Interviewer: What surface of the target does this binder cover?

Designer: A largely helical face of a carboxymuconolactone decarboxylase-like domain-containing protein from Clostridia, where methionines and aromatic rings lie among polar and charged residues.

Interviewer: The target sequence is MDFKEMMENFKKENGEIPKPLELLGQLDESLVVNHMTDMMFTYSKEAIPQKYKVLIALSAAIALGSQPCILNYTMRAKMAGASVQEIMEAFAIAKFSKAGTTLSSSLPALEWLVNNK

The starting binder, a nanobody, is QVQLVESGGGLVQPGGSLRLSCAASGSNFRFSFNGWYRQAPGKQRELVAHITSFGITRYADSVKGRFTISRDNAKNTVYLQMNSLKPEDTAVYYCNEMQLKGLKGPPWIFLIEFSWGQGTQVTVSS

Structure prediction before any mutation:
Amino acid sequence: MDFKEMMENFKKENGEIPKPLELLGQLDESLVVNHMTDMMFTYSKEAIPQKYKVLIALSAAIALGSQPCILNYTMRAKMAGASVQEIMEAFAIAKFSKAGTTLSSSLPALEWLVNNK
Amino acid sequence: QVQLVESGGGLVQPGGSLRLSCAASGSNFRFSFNGWYRQAPGKQRELVAHITSFGITRYADSVKGRFTISRDNAKNTVYLQMNSLKPEDTAVYYCNEMQLKGLKGPPWIFLIEFSWGQGTQVTVSS
């Protein structure tokens, strides 16, 4: 099967071709094929049920600060059966992880202040 | 509704070979990803091999060089050729089919819907 057939089928099934995949495919089809292949292999792992995979992706999106990803993973988490409470816990974990990074990143400044009172 | 039927399992001596087949119906097989998994008694089910609709394959380290996954779009069938079989390969083997689903808009997140067969027993013993 070739790339064009896959994109046409994806448009038929989903109503649109994702814009980044469409533009990247016009420049280098192999990058899109590799991306889709890796995505399918990633989500084929079974240790974590699909609902929790989406909650993990949501937490990663929150930590990275990607507004479109946060919205879409929130919607997908609901579709995968996550409760509002489960989604809010994923948010809380991501928020706290960033707070921890803030503390660690501040260490040189805190050390300087302690040593230069 | 997707239906997957495995066949080709059985009893074989160490060093022997078997070819498993998984016939799919009711699906958009040409555009799906397919896999073989196995579950030995008392163990978690584990991935054995994947094949994408593009023909890209991956194997568990324990079977590399001995097993080959392939697909035939004309017959809607996925195969697992198992050579140099060992007692450790004894398990129920399951095929699956993975269909890519997505939501509109950014980011274009894909959901993967899985369909599973009933399994076929492979026993490798003297």

How should I read your answers?

Designer: Numbering is sequential along each chain, with no antibody scheme. All structures and outcomes are computed predictions, unconfirmed by experiment. Edits are always in the binder, and each variant is compared with the working design, the best so far.

Interviewer: In CDR3, I112 rests against target Y43. Does I112Y cost us predicted binding?

Designer: Yes, binding is predicted to weaken, and no reliable pose emerges. Tyrosine's larger ring and hydroxyl may fit poorly beside Y43. Isoleucine stays.

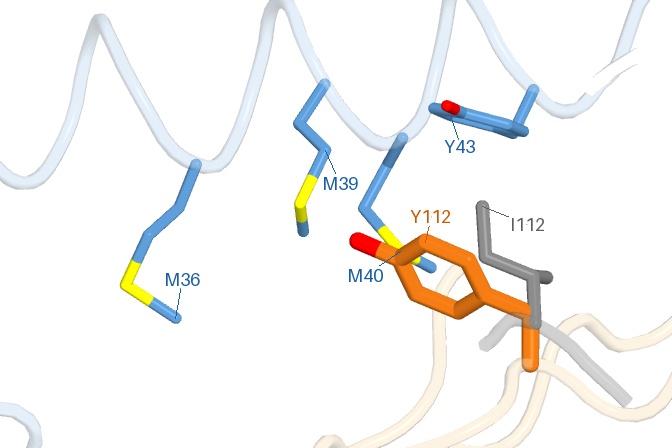
I112Y near target M39, M40 and Y43, with the old side chain gray, the new orange and target residues blue. Here and below, any dashes link polar atoms that lie close in one sampled model; the discussion ignores those that don't recur across predictions.

Interviewer: Assume L103M, where the CDR3 leucine contacts target M79. Is binding predicted to drop?

Designer: No, it's predicted to stay about level, so the edit isn't kept. Methionine only grazes target N14, and binder W108 loses its hydrogen bond to target E16. The leucine's contact seems dispensable.

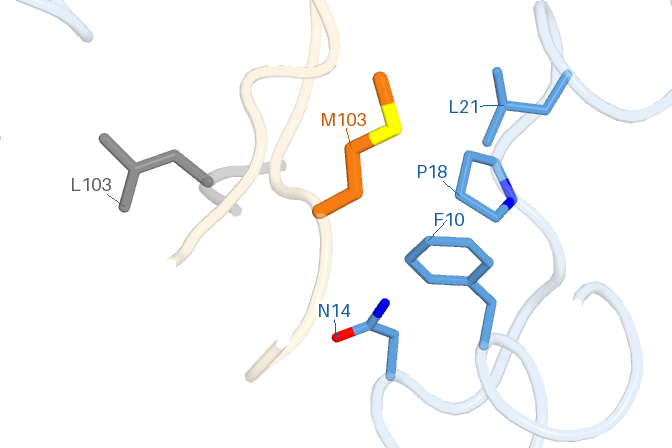
L103M near target F10, N14 and P18.

Interviewer: R30 forms a salt bridge with target E5, while G102 and G105 make backbone hydrogen bonds to target N14 and E16. Is the binder improved by R30Y, G102T and G105T?

Designer: It appears not; predicted binding hardly changes. Y30 meets target N9, T102 meets target F10 and P18, and T105 has no lasting partner. New packing may offset the lost polar bonds. None is kept.

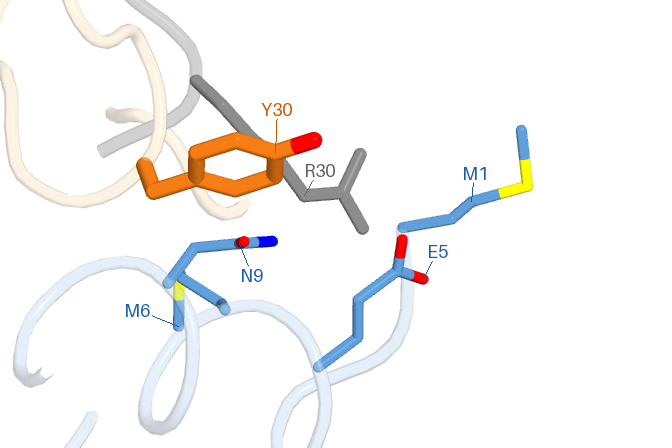
R30Y near target E5 and N9.

Interviewer: F54 covers target M1, M6 and V33; L100 touches target F10 and M39; F114 touches target S44 and Q50. Your verdict on F54V, L100W and F114I?

Designer: A large predicted hindrance, with no trustworthy pose. Shrinking two rings could leave gaps, and tryptophan could crowd its site, but I can't separate those effects.

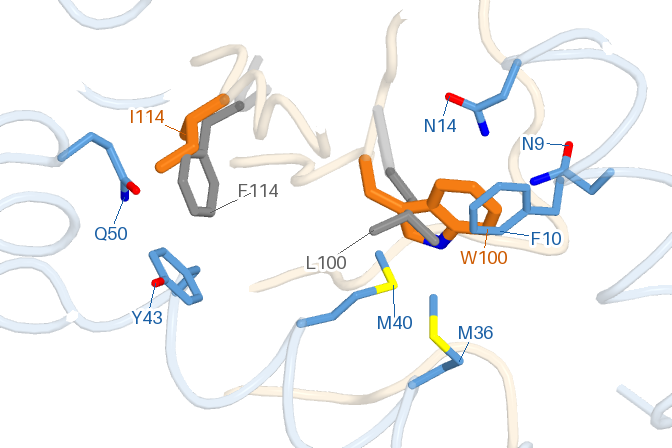
L100W and F114I near target F10, M40 and Q50.

Interviewer: S53 grazes target M1 and M6, R58 lies against target F41, and G105 bonds to target E16. Do S53R, R58K and G105R cost us anything?

Designer: Yes, predicted binding falls sharply, and the pose becomes uncertain. Two small residues become long and charged, which may be hard to accommodate. The working design stands.

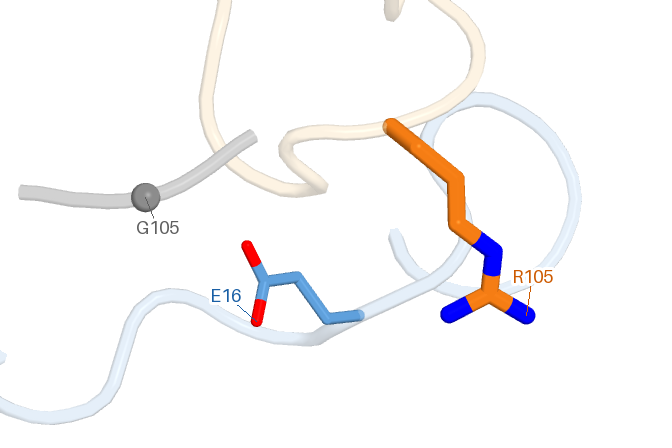
G105R near target E16.

Interviewer: Q99, in CDR3, has no regular partner on the target. With Q99K, is binding predicted to drop?

Designer: No, it's predicted to rise. K99 forms a salt bridge with target E13, and binder R58 gains one with target D38. Putting a positive charge within reach of a carboxylate probably helps. This becomes the working design.

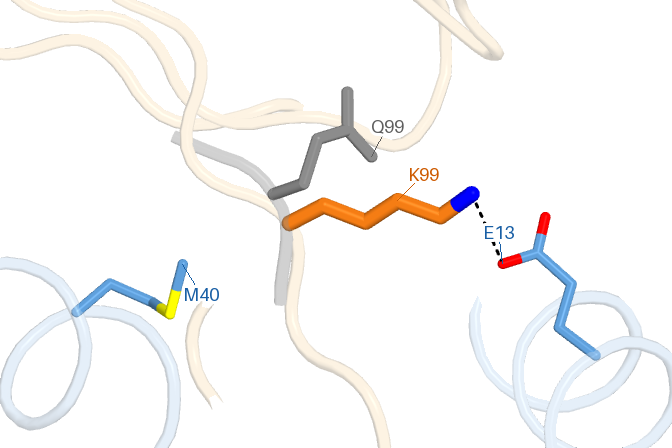
Q99K near target E13 and M40.

Interviewer: F31 spans target M1, E5, M6 and N9, I56 touches target T37, and R58 engages target D38 and F41. Is the binder improved by F31R, I56T and R58K?

Designer: It appears not; predicted binding is far worse, with no dependable pose. Two hydrophobic side chains turn polar, and lysine lacks arginine's flat group for lying against a ring. Any of these could matter.

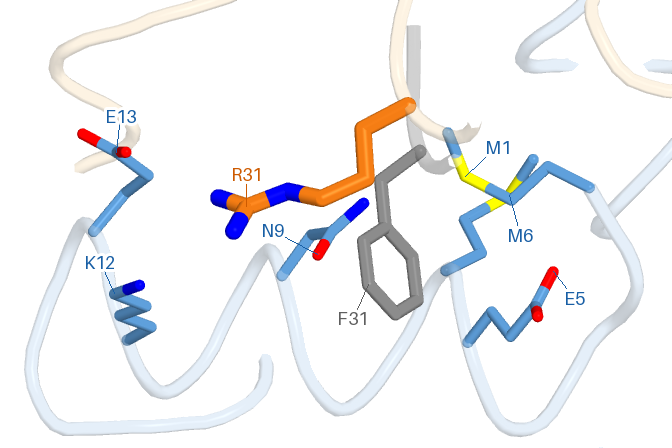
F31R near target M1, E5, M6 and N9.

Interviewer: R30 contacts target M1 and E5, I109 target M75 and R76, and F114 target Q50. Are R30F, I109Y and F114H a help, a hindrance or neither?

Designer: A predicted hindrance. F30 keeps M1 but gives up the salt bridge, Y109 lies against target N72 and M75, and H114 still meets Q50. Binder N28 and F31 also lose contacts, so CDR1 may sit less well. None carries forward.

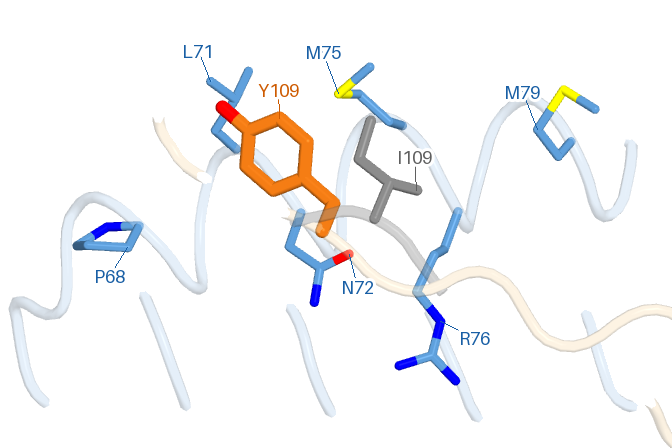
I109Y near target N72, M75 and R76.

Interviewer: S53 skims target M1 and M6. L100 touches target F10, M39 and M40. F110 contacts target F10, P18 and L21, with a backbone bond to target R76. Is there a cost to S53R, L100F and F110L?

Designer: Yes, a heavy predicted loss, without a credible pose. Swapping leucine and phenylalanine preserves hydrophobicity, so shape may matter here, though S53R could equally be responsible.

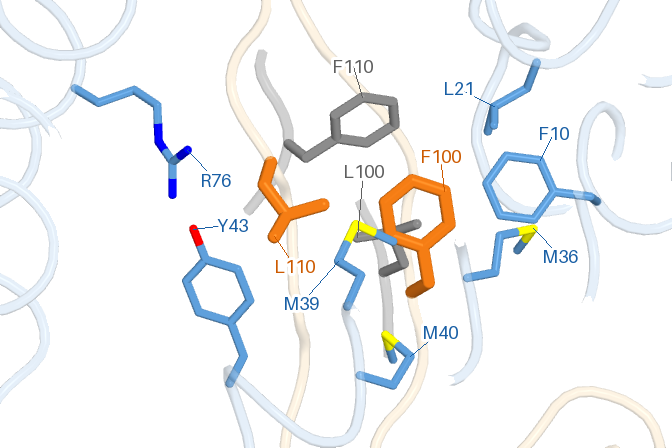
L100F and F110L near target F10, L21 and M39.

Interviewer: Assume F54Y and R58F in CDR2, where F54 covers target M1, M6 and V33, and R58 pairs with target D38 beside F41. Is binding predicted to drop?

Designer: Yes, steeply, and the model settles on no convincing pose. Tyrosine brings a hydroxyl to a greasy patch, and phenylalanine cannot form a salt bridge. Either might explain it.

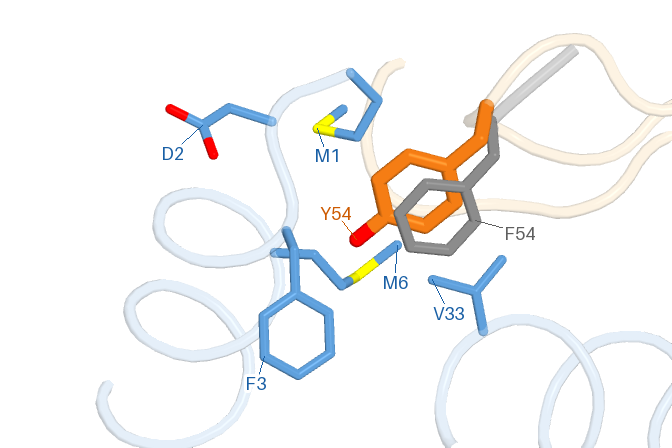
F54Y near target M1, M6 and V33.

Interviewer: K101 just reaches target N14, and P107 touches target L71. Is the binder improved by K101R and P107G?

Designer: It appears not; the prediction is about the same. R101 still only brushes N14, G107 brushes target N72, and binder W108 gains N14 while leaving target K19 and P20. This stretch of loop seems adaptable. Neither edit is adopted.

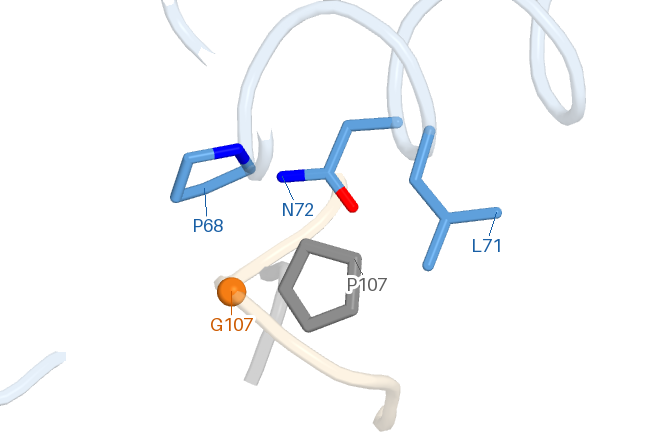
P107G near target P68, L71 and N72.

Interviewer: Your verdict on S53Y, F54S and R58G? The first two positions face target M1 and M6, and R58 meets target D38 and F41.

Designer: A severe predicted hindrance, leaving the pose unresolved. Serine and glycine strip away a ring and a charge, and tyrosine at 53 evidently doesn't compensate.

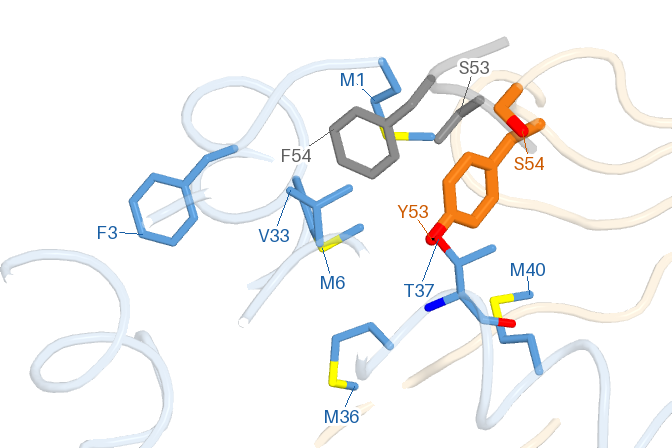
S53Y and F54S near target M1, M6 and V33.

Interviewer: F31 lies over target M1, E5, M6 and N9, and L100 against target F10, M39 and M40. Do F31Q and L100E cost us binding?

Designer: Yes, a great deal in the prediction, and no firm pose remains. Both put polar groups against methionines, and burying glutamate's charge is likely expensive, though neither edit is isolated.

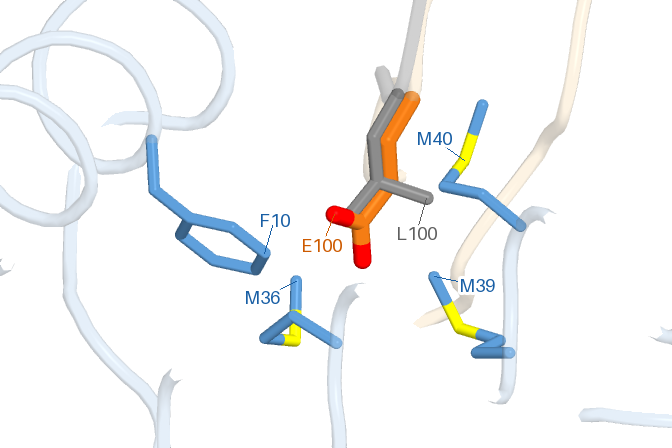
L100E near target F10, M39 and M40.

Interviewer: S53 only skims target M1 and M6, and K101 target N14. With S53P and K101R, is binding predicted to drop?

Designer: No, it's predicted to rise, and both join the working design. P53 settles against M1, while R101 still grazes N14. Binder W108 gains target F10 and N14, although two hydrogen bonds to target E16 disappear. Proline may add compact packing and stiffen CDR2, but the credit belongs to the pair.

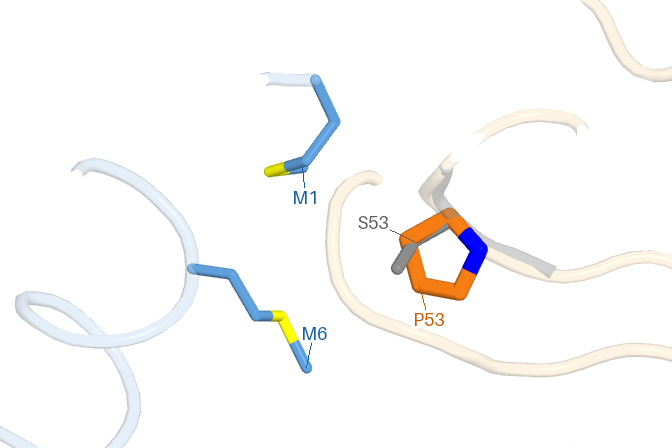
S53P near target M1 and M6.

Interviewer: M98 touches target S44, and L103 target M79. W108 contacts target F10, N14, E16 and P18, with a backbone bond to target N72. Is the binder improved by M98Q, L103R and W108F?

Designer: It appears so; predicted binding strengthens, and all three are kept. Q98 hydrogen-bonds to S44, R103 still lies against M79, and F108 retains every partner except N14. An amide plausibly suits serine's hydroxyl better than methionine does, though the edits come together.

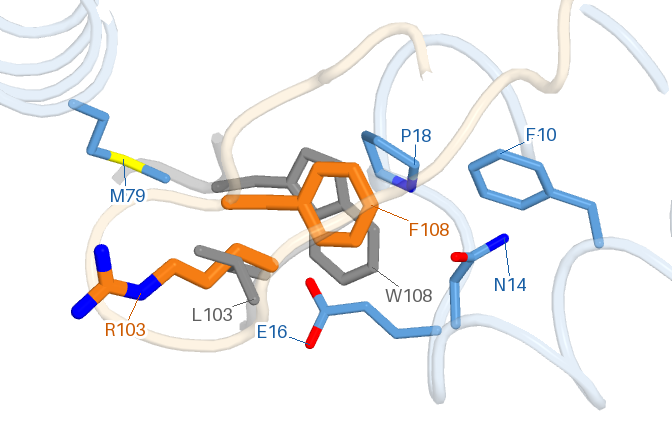
W108F and L103R near target F10, P18 and M79.

Interviewer: F108 touches target F10, E16 and P18, and I109 target M75, R76 and M79. Your verdict on F108W and I109V?

Designer: Neither help nor hindrance, really, in the prediction. W108 adds a hydrogen bond to the backbone of target N14, and V109 adds target N72, but binder G102 loses its bond to N14. Either ring seems acceptable at 108. The working design is unchanged.

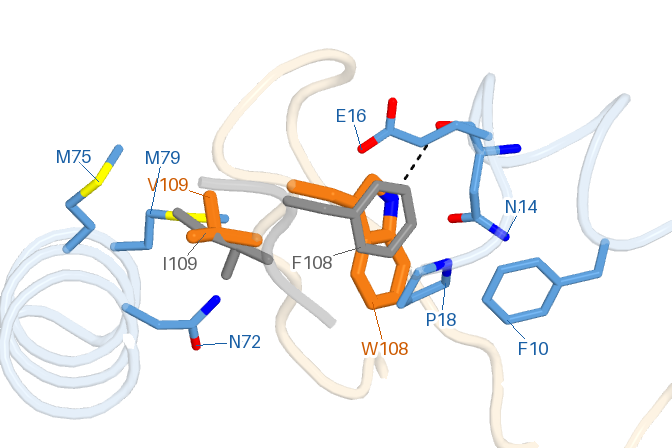
F108W and I109V near target N14, N72 and M75.

Interviewer: In CDR1, F33 rests on target M40. Does F33I cost us anything?

Designer: Yes, predicted binding drops greatly. I33 still touches M40, but binder H50 loses that contact, and binder L47 and Q98 both lose target S44. The ring probably supports its neighbours' fit in a way branched isoleucine cannot. Phenylalanine stays.

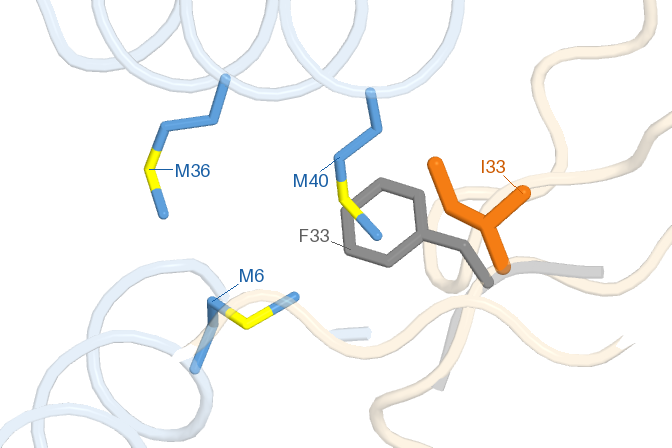
F33I near target M6, M36 and M40.

Interviewer: Which design comes out best?

Designer: The one carrying S53P, M98Q, Q99K, K101R, L103R and W108F. It is predicted to bind far better than the start, with a confidently modelled interface, although K99's salt bridge no longer appears.

Its sequence is QVQLVESGGGLVQPGGSLRLSCAASGSNFRFSFNGWYRQAPGKQRELVAHITPFGITRYADSVKGRFTISRDNAKNTVYLQMNSLKPEDTAVYYCNEQKLRGRKGPPFIFLIEFSWGQGTQVTVSS

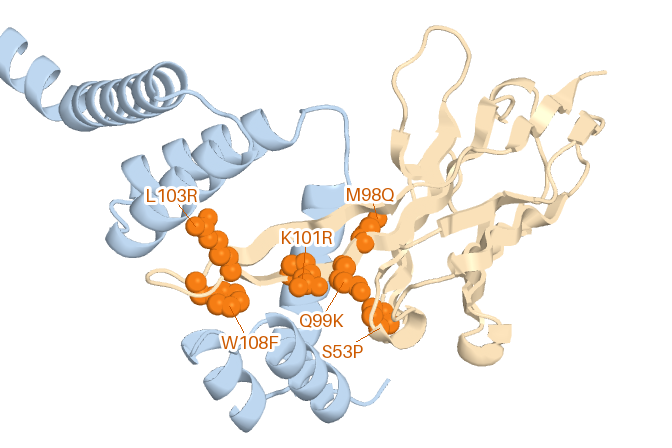
The final complex, with the target pale blue, the binder pale orange and changed side chains as orange spheres.

Interviewer: So what does this target want from a binder?

Designer: The predictions favor well-fitted hydrophobic side chains over its methionines and rings. Single edits support binder F33 against target M40, and I112 against target Y43. Grouped edits suggest keeping binder F31 and F54 over target M1 and M6, and L100 and F110 against target F10 and M39.

Around that core, they favor lysine at binder position 99 and, less certainly, arginine at 58 for target D38, glutamine at 98 for target S44, and compact proline at 53. Binder positions 101 to 109 allow some variation. They disfavor losing the ring at 33, adding tyrosine at 112 and, judging from combinations, putting bulk at 53 or polar groups into the hydrophobic core.